# Mutating a minibinder against the molybdopterin synthase sulfur carrier subunit

The target was the bacterial molybdopterin synthase sulfur carrier subunit.

Target sequence: MIKVLFFASLREQLGCDAIEVPADALGSVADLRSTLAGKGEAWQAALSHEQLQVAVNQELSNMQAAISDGDEIAFFPPVTGG

Starting binder, 64 residues: ESPEERVLKLLREALYSAKTEEEFEEAMEEIREFAKKHGFNEEDAEDLFELFRKIFLKKLRKRQ

The two are predicted to dock like this:
């Protein structure tokens, strides 16, 4: 299982703070993001931002990063602001 | 910019500018005060701060 955490306004958009997802067929953060977006309209809206931020096992990362069974993935809102 | 955007920006800046745990914690206290003053949900804020603290500490341990 991959543990997925959501922070800040993503929690309100999605109505949850954490889920676990089977690691089967998930090679990258992008694969995970695409799978989660399929859960519904709110998920696609929250997770489709090109500047969505991600951390893999407590390291800032990107959507191309490889992921494996047992990983912890944290999504949080874009930092480019103003 | 929203209070959330500001908090996230400041947290990212602290990750890259702080050289010691003490410097990072000082920056965190200032950001926490800003978040509280501007009505950022306290539970959401503390969870976000803990995430960034873990990121900082891991980054610090990897530096040589």
């Amino acid at each position: 299982m991959i543990k997925v955490l959501f922070f800040a306004s993503l929690r309100e958009q999605l109505g949850c703070d954490a889920i676990e997802v089977p690691a089967d067929a998930l090679g990258s953060v992008a694969d995970l993001r695409s799978t989660l977006a399929g859960k519904g309209e709110a998920w696609q809206a929250a997770l489709s931002h090109e500047q969505l931020q991600v951390a893999v096992n407590q390291e800032l990362s990107n959507m191309q990063a490889a992921i494996s069974d047992g990983d912890e993935i944290a999504f949080f809102p874009p930092v480019t602001g103003g | 910019e929203s209070p959330e955007e500001r908090v996230l920006k400041l947290l990212r800046e602290a990750l890259y500018s702080a050289k010691t745990e003490e410097e990072f914690e000082e920056a965190m206290e200032e950001i926490r005060e800003f978040a509280k003053k501007h009505g950022f949900n306290e539970e959401d804020a503390e969870d976000l701060f803990e995430l960034f603290r873990k990121i900082f500490l891991k980054k610090l341990r990897k530096r040589q």

Every structure and effect described here was predicted, and none came from a binding measurement.

## Binder helices 1 and 3

Step 1 made L8P/E43D in the starting binder, the first parent. L8, in helix 1, rested against target F76 and P77, while E43, in helix 3, only grazed target R11. Grafting the pair onto the parent loosened its predicted grip on the target. P8 just brushed target F76 and V79, D43 had no lasting contact, and binder E4 lost its hydrogen bonds to target S9. Proline lacks both leucine's reach and the amide hydrogen a helix needs, so it may have unsettled helix 1.

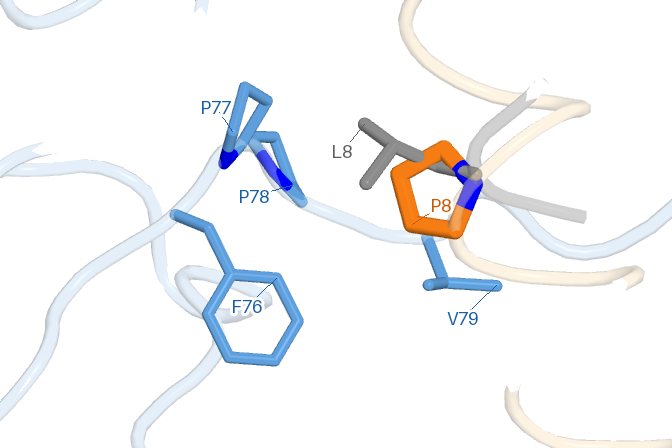
L8P beside target F76, P77, P78 and V79, with the old side chain in gray, the new one in orange and target residues in blue. Here and below, any dashes link polar atoms that lie close in one sampled model; some don't hold up in repeat predictions, and the text doesn't count them.

Step 2 tried K9V/D47Y. K9 lightly touched target V79, and D47 lay against target F7 and formed a salt bridge with target R11. Given these mutations, the variant was expected to fall far short of the parent in binding. It could not be placed reliably on the target, so its contacts were unknown. A bulky, neutral tyrosine cannot replace the charge pairing with arginine, a plausible cause, though K9V may have contributed.

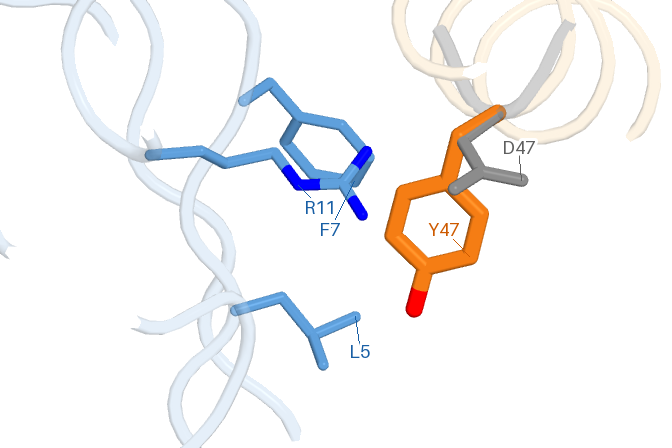
D47Y with target L5, F7 and R11.

## The target loop from N57 to L60

Step 3 made I55F/K62N. I55 sat against target Q58 and L60, and K62 formed a salt bridge with target E59. Introduced into this binder, the pair was a predicted setback for binding. F55 reached further, adding target A55, E59 and F76, but N62 hardly met target E59, and binder K58 lost its own salt bridge to that residue. The wider packing apparently did not make up for the lost charge pairs.

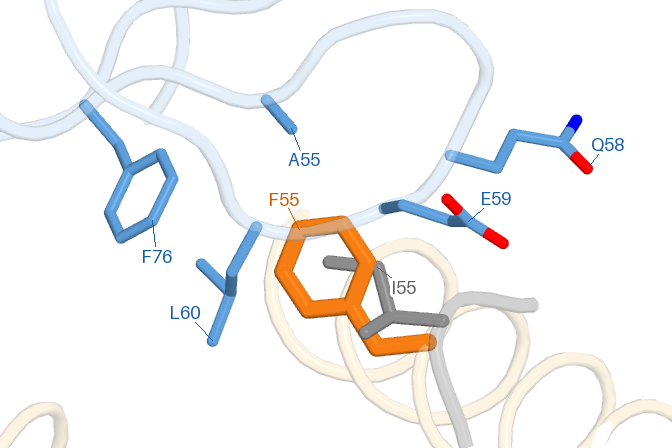
I55F among target A55, Q58, E59, L60 and F76.

Step 4 tested K58L/K62Y. Both lysines paired with target E59, and K58 also leaned on target Q58 and hydrogen-bonded to the backbone of target N57. In the model, these mutations appeared to leave the binder much worse at binding. No trustworthy arrangement of the complex emerged. Neither replacement is positively charged, which suggested that the acidic side chain on this loop needed a basic partner.

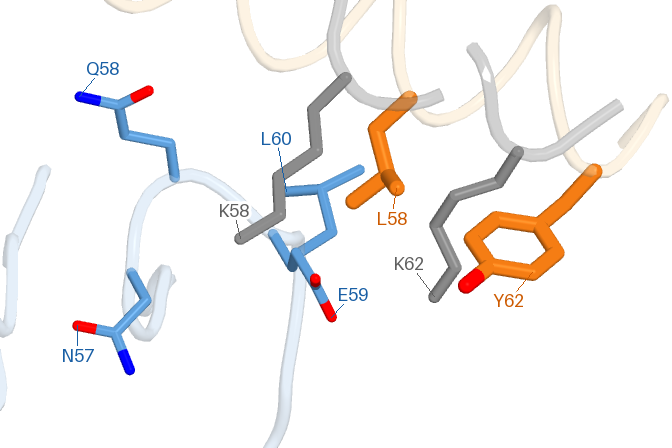
K58L/K62Y alongside target N57, Q58, E59 and L60.

## Helix 1 against target S9 and V79

Step 5 made E4V/K54L. E4 lay against target A8, S9 and P77 and hydrogen-bonded to both the backbone and side chain of that serine. K54 touched target Q58. For this pair, binding was expected to fall. L54 still met target Q58, whereas V4 made no consistent contact. Valine's short, nonpolar side chain cannot accept hydrogen bonds, making position 4 the likelier source of the loss.

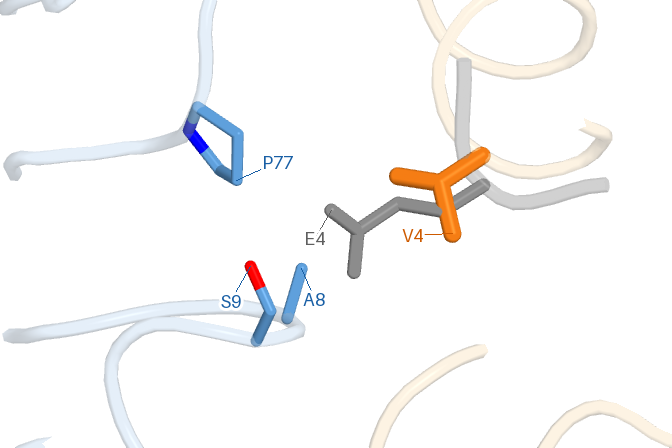
E4V near target A8, S9 and P77.

Step 6 tried R12I/F49V. R12 hydrogen-bonded to target Q53 and rested on target V79, while F49 had no regular contact with the target. Grafting these mutations onto the parent improved its predicted grip, and the variant became the new parent. I12 kept the contact with target V79 without the hydrogen bond, V49 stayed out of the interface, and binder D44 gained packing against target A8. Isoleucine may have suited the nonpolar valine, but the contacts did not clearly explain the gain, and neither mutation was tested alone.

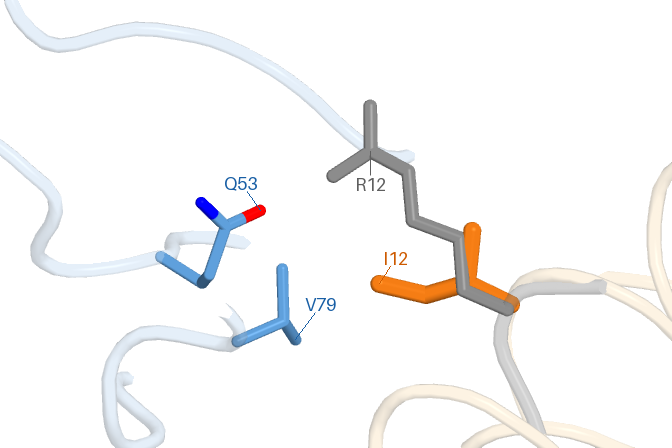
R12I with target Q53 and V79.

## Helix 3 from target R11 to Q58

Step 7 made D44S/F52W in the parent carrying R12I/F49V. D44 touched target A8 and formed a salt bridge with target R11, although it also lay near the like charge of target E12. F52 rested on target F76. With these mutations, the variant was expected to bind less well than the parent. S44 lost the bridge and only skimmed target A8. W52 added target L60, but binder L51 came away from target A74 and F76. Either the missing charge or crowding by the larger ring could have been responsible.

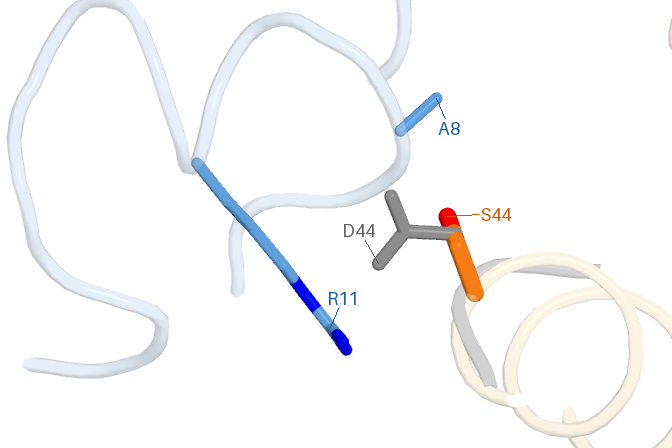
D44S beside target A8 and R11.

Step 8 combined K54L/I55F. Both original residues touched target Q58, and I55 also met target L60. In this binder, the combination was a setback for modelled binding. L54 kept its contact, F55 spread onto target A55 and E59, and binder E5 gained a hydrogen bond to target T80. As in step 3, binder K58 lost its salt bridge with target E59. That recurrence suggested that a ring at position 55 interfered with the neighboring charge pair.

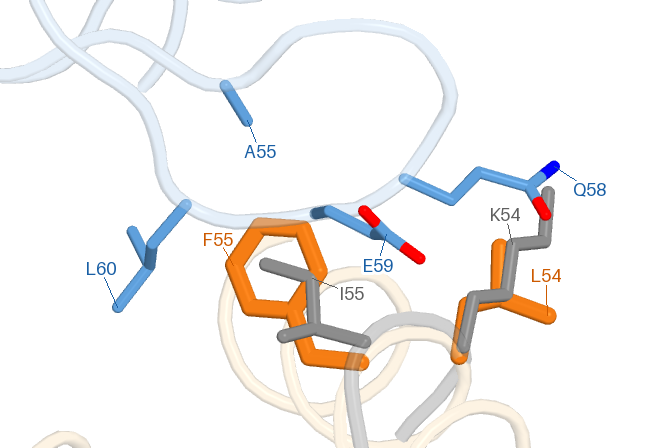
K54L/I55F with target A55, Q58, E59 and L60.

Step 9 tested D44Y/L51H. D44 paired with target R11 and touched target A8, while L51 covered F7, A74 and F76 on the target's strands. The model suggested that the two mutations left the binder far worse at binding. Its position on the target was too uncertain to read contacts from. Tyrosine removed a negative charge and histidine brought a polar ring to a position facing a hydrophobic patch, and either could have been costly.

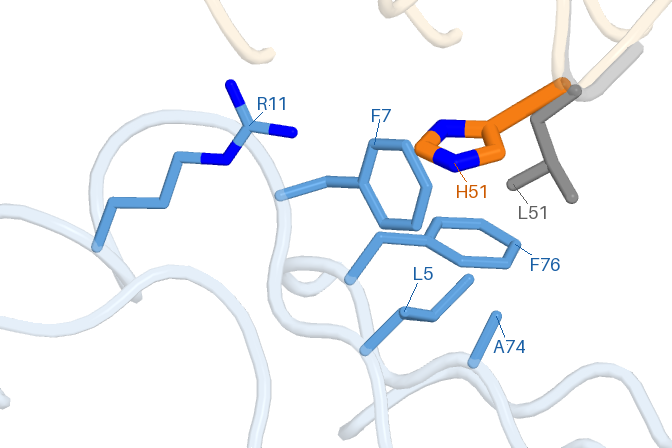
L51H, overlaid on the parent's pose, with target L5, F7, R11, A74 and F76.

## The target's F76 and P77 patch and its charged flanks

Step 10 made E5Q/L8P. E5 hydrogen-bonded to the backbone of target G82, and L8 lay on target F76 and P77. For these mutations, the model expected binding to fall sharply. Q5 hydrogen-bonded to target T80 instead, and P8 made only glancing contacts. Binder E4 again lost its hold on target A8 and S9, as in step 1, supporting the idea that proline disturbed the preceding turn of helix as well as its own site.

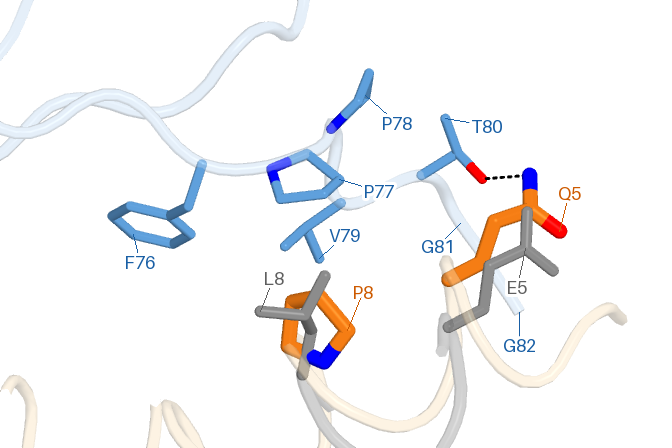
E5Q/L8P along the target stretch from F76 to G82.

Step 11 tried L8F/K62E, changing the leucine on target F76 and P77 and a lysine paired with target E59. Grafting both onto the parent greatly loosened its computed grip. F8 kept leucine's partners and added target A8 and V79, while binder E4 lost touch with target A8. E62 put a negative charge close to target E59. Turning attraction into repulsion probably hurt, although the pairing left open whether phenylalanine alone would have been tolerated.

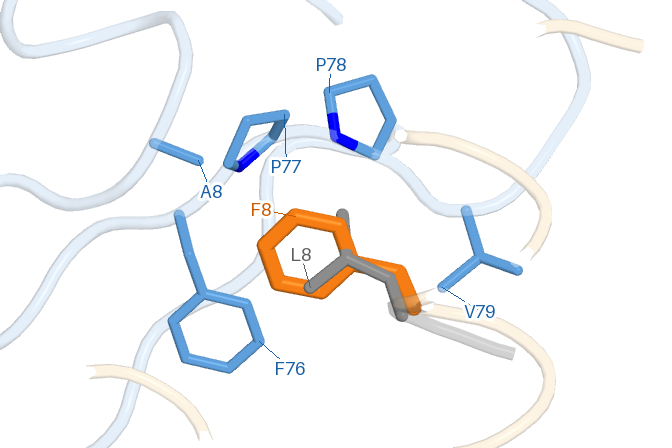
L8F among target A8, F76, P77, P78 and V79.

Step 12 made D44K/K54V. D44 bridged to target R11 near target A8 and E12, and K54 lay against target Q58. Given this pair, the variant was expected to trail the parent by a wide margin in binding. No dependable model of the complex resulted. Lysine would remove the like-charge approach to target E12 but create one with target R11, so the arginine seemed the more important partner. Valine, a poor helix former, may have added to the cost.

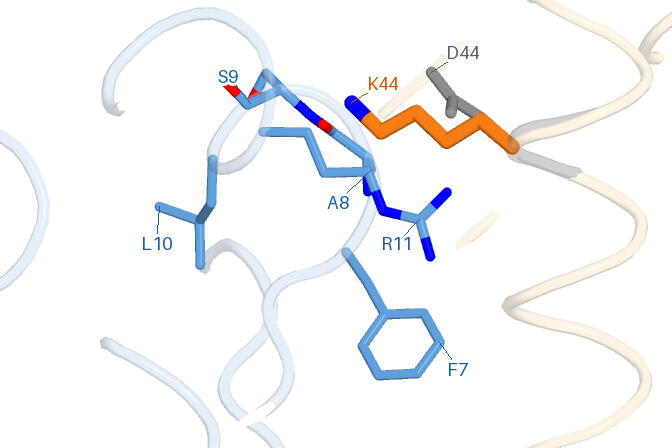
D44K, superimposed on the parent's pose, with target F7, A8, S9, L10 and R11.

Step 13 tested L8K/L51M. Both leucines touched target F76, with L8 also on target P77 and L51 on target F7 and A74. Introduced together, the mutations were a large setback for predicted binding. K8 and M51 kept those other partners, but neither packed against target F76, and binder E4 slipped off target P77. The branched leucines probably fitted against the aromatic ring better than these longer, more flexible side chains.

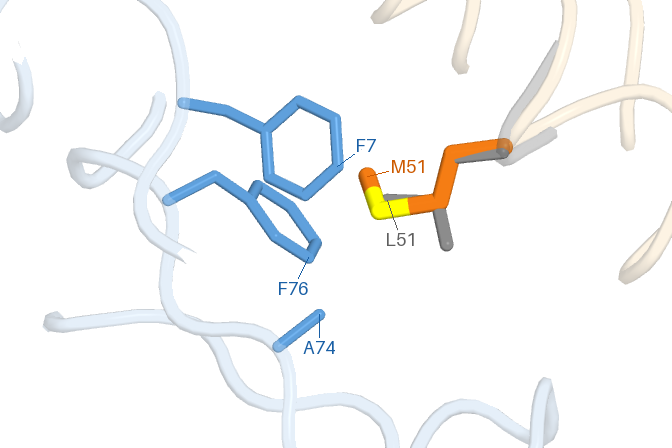
L51M facing target F7, A74 and F76.

Step 14 made D44S/I55L. D44 met target A8 and R11, and I55 met target Q58 and L60. In the model, the pair appeared to leave the binder worse at binding. L55 preserved isoleucine's contacts and added target E59, while S44 gave up the salt bridge and scarcely reached target A8. Together with step 7, this pointed toward the lost aspartate, though D44S was never isolated.

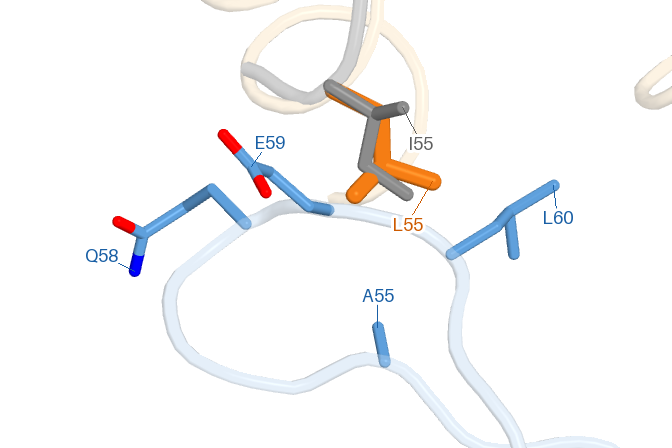
I55L next to target A55, Q58, E59 and L60.

Step 15 tried L8E/L15A in helix 1, where L8 rested on target F76 and P77 and L15 on target L60. For this variant, binding was predicted to drop steeply. E8 retained only target P77, and A15 had no stable contact. Binder E4 lost its packing on target A8 and P77, although binder L48 picked up that alanine. Charging one hydrophobic side chain and shortening another likely stripped helix 1 of much of its nonpolar contact.

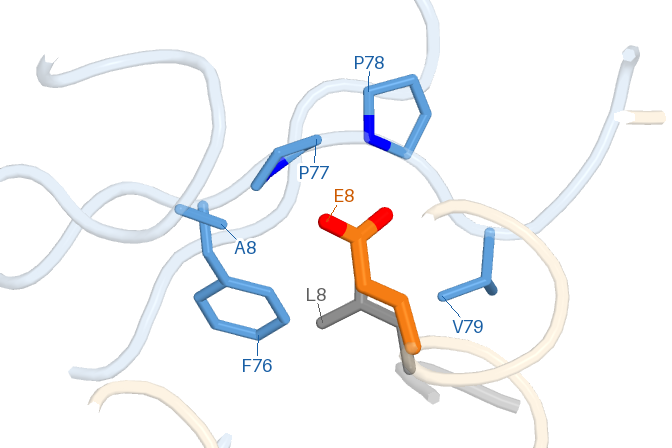
L8E with target A8, F76, P77, P78 and V79.

## The target's C-terminal tail and adjoining strand

Step 16 made E5T/K59A. E5 hydrogen-bonded to the backbone of target G82, and K59 had no persistent contact with the target. Grafting the pair onto the parent tightened its predicted grip, and this variant became the parent. T5 lost the hydrogen bond and lightly brushed target P78, V79 and T80, while A59 remained outside the interface. These contacts did not account for the improvement. Alanine may have steadied helix 3, or a bond to the presumably flexible tail may have been worth little, but the two mutations were not separated.

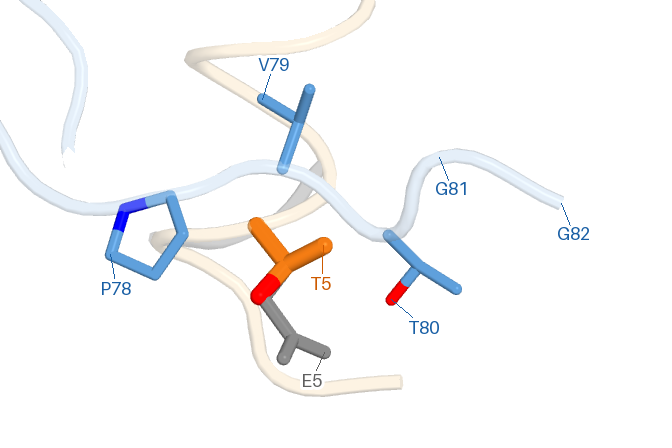
E5T beside target P78, V79, T80, G81 and G82.

Step 17 tested L8V/L51N. L8 still lay on target F76 and P77, and L51 on target F7, A74 and F76. Given these mutations, the variant was expected to bind far less well than the parent. The model found no convincing placement for it. Valine is shorter than leucine and asparagine is polar, so the pair plausibly weakened the hydrophobic center of the interface from both helices at once.

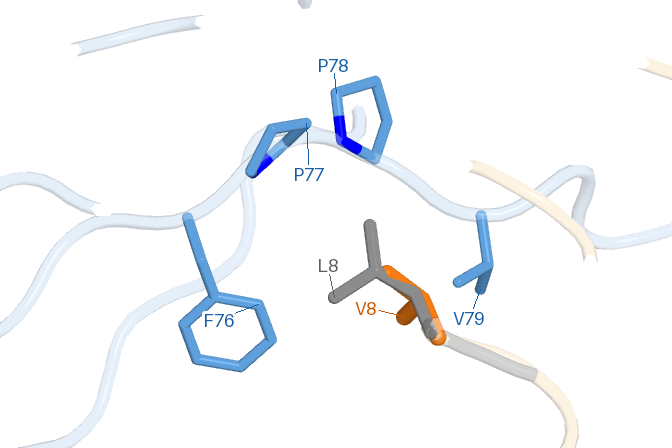
L8V, laid onto the parent's pose, with target F76, P77, P78 and V79.

## The whole interface

The best design came from step 16 and carried E5T/R12I/F49V/K59A. It was predicted to bind far better than the starting binder, and its interface was modelled with confidence.

Final sequence: ESPETRVLKLLIEALYSAKTEEEFEEAMEEIREFAKKHGFNEEDAEDLVELFRKIFLKALRKRQ

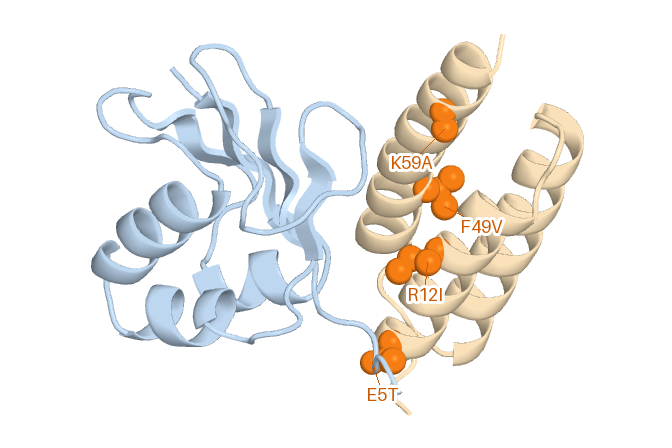
The final complex, with the target in pale blue, the binder in pale orange and the side chains that differ from the start as orange spheres.

The predictions favored a hydrophobic center built from binder L8, L48, L51 and F52 over target F7, A74, F76 and P77, extended by binder L15 and I55 against target L60. Leucine was the preferred side chain at positions 8 and 51, where every variant with a replacement did worse.

Around that center, they favored matched polar groups. Binder E4 supplied hydrogen bonds to target S9, the acidic D44 and D47 paired with target R11, and the basic K58 and K62 paired with target E59. Both gains left these positions intact and put smaller, uncharged side chains at the rim or away from the target.

The predictions argued against proline or a charge at binder position 8, polar residues at 51, and neutralizing or reversing the charges that face target R11 and E59. Variants with larger aromatics at 8, 52 or 55 touched more of the target at those sites, yet lost neighboring contacts and were predicted to bind less well. Because every step changed two residues, each of these single-position preferences remained an inference.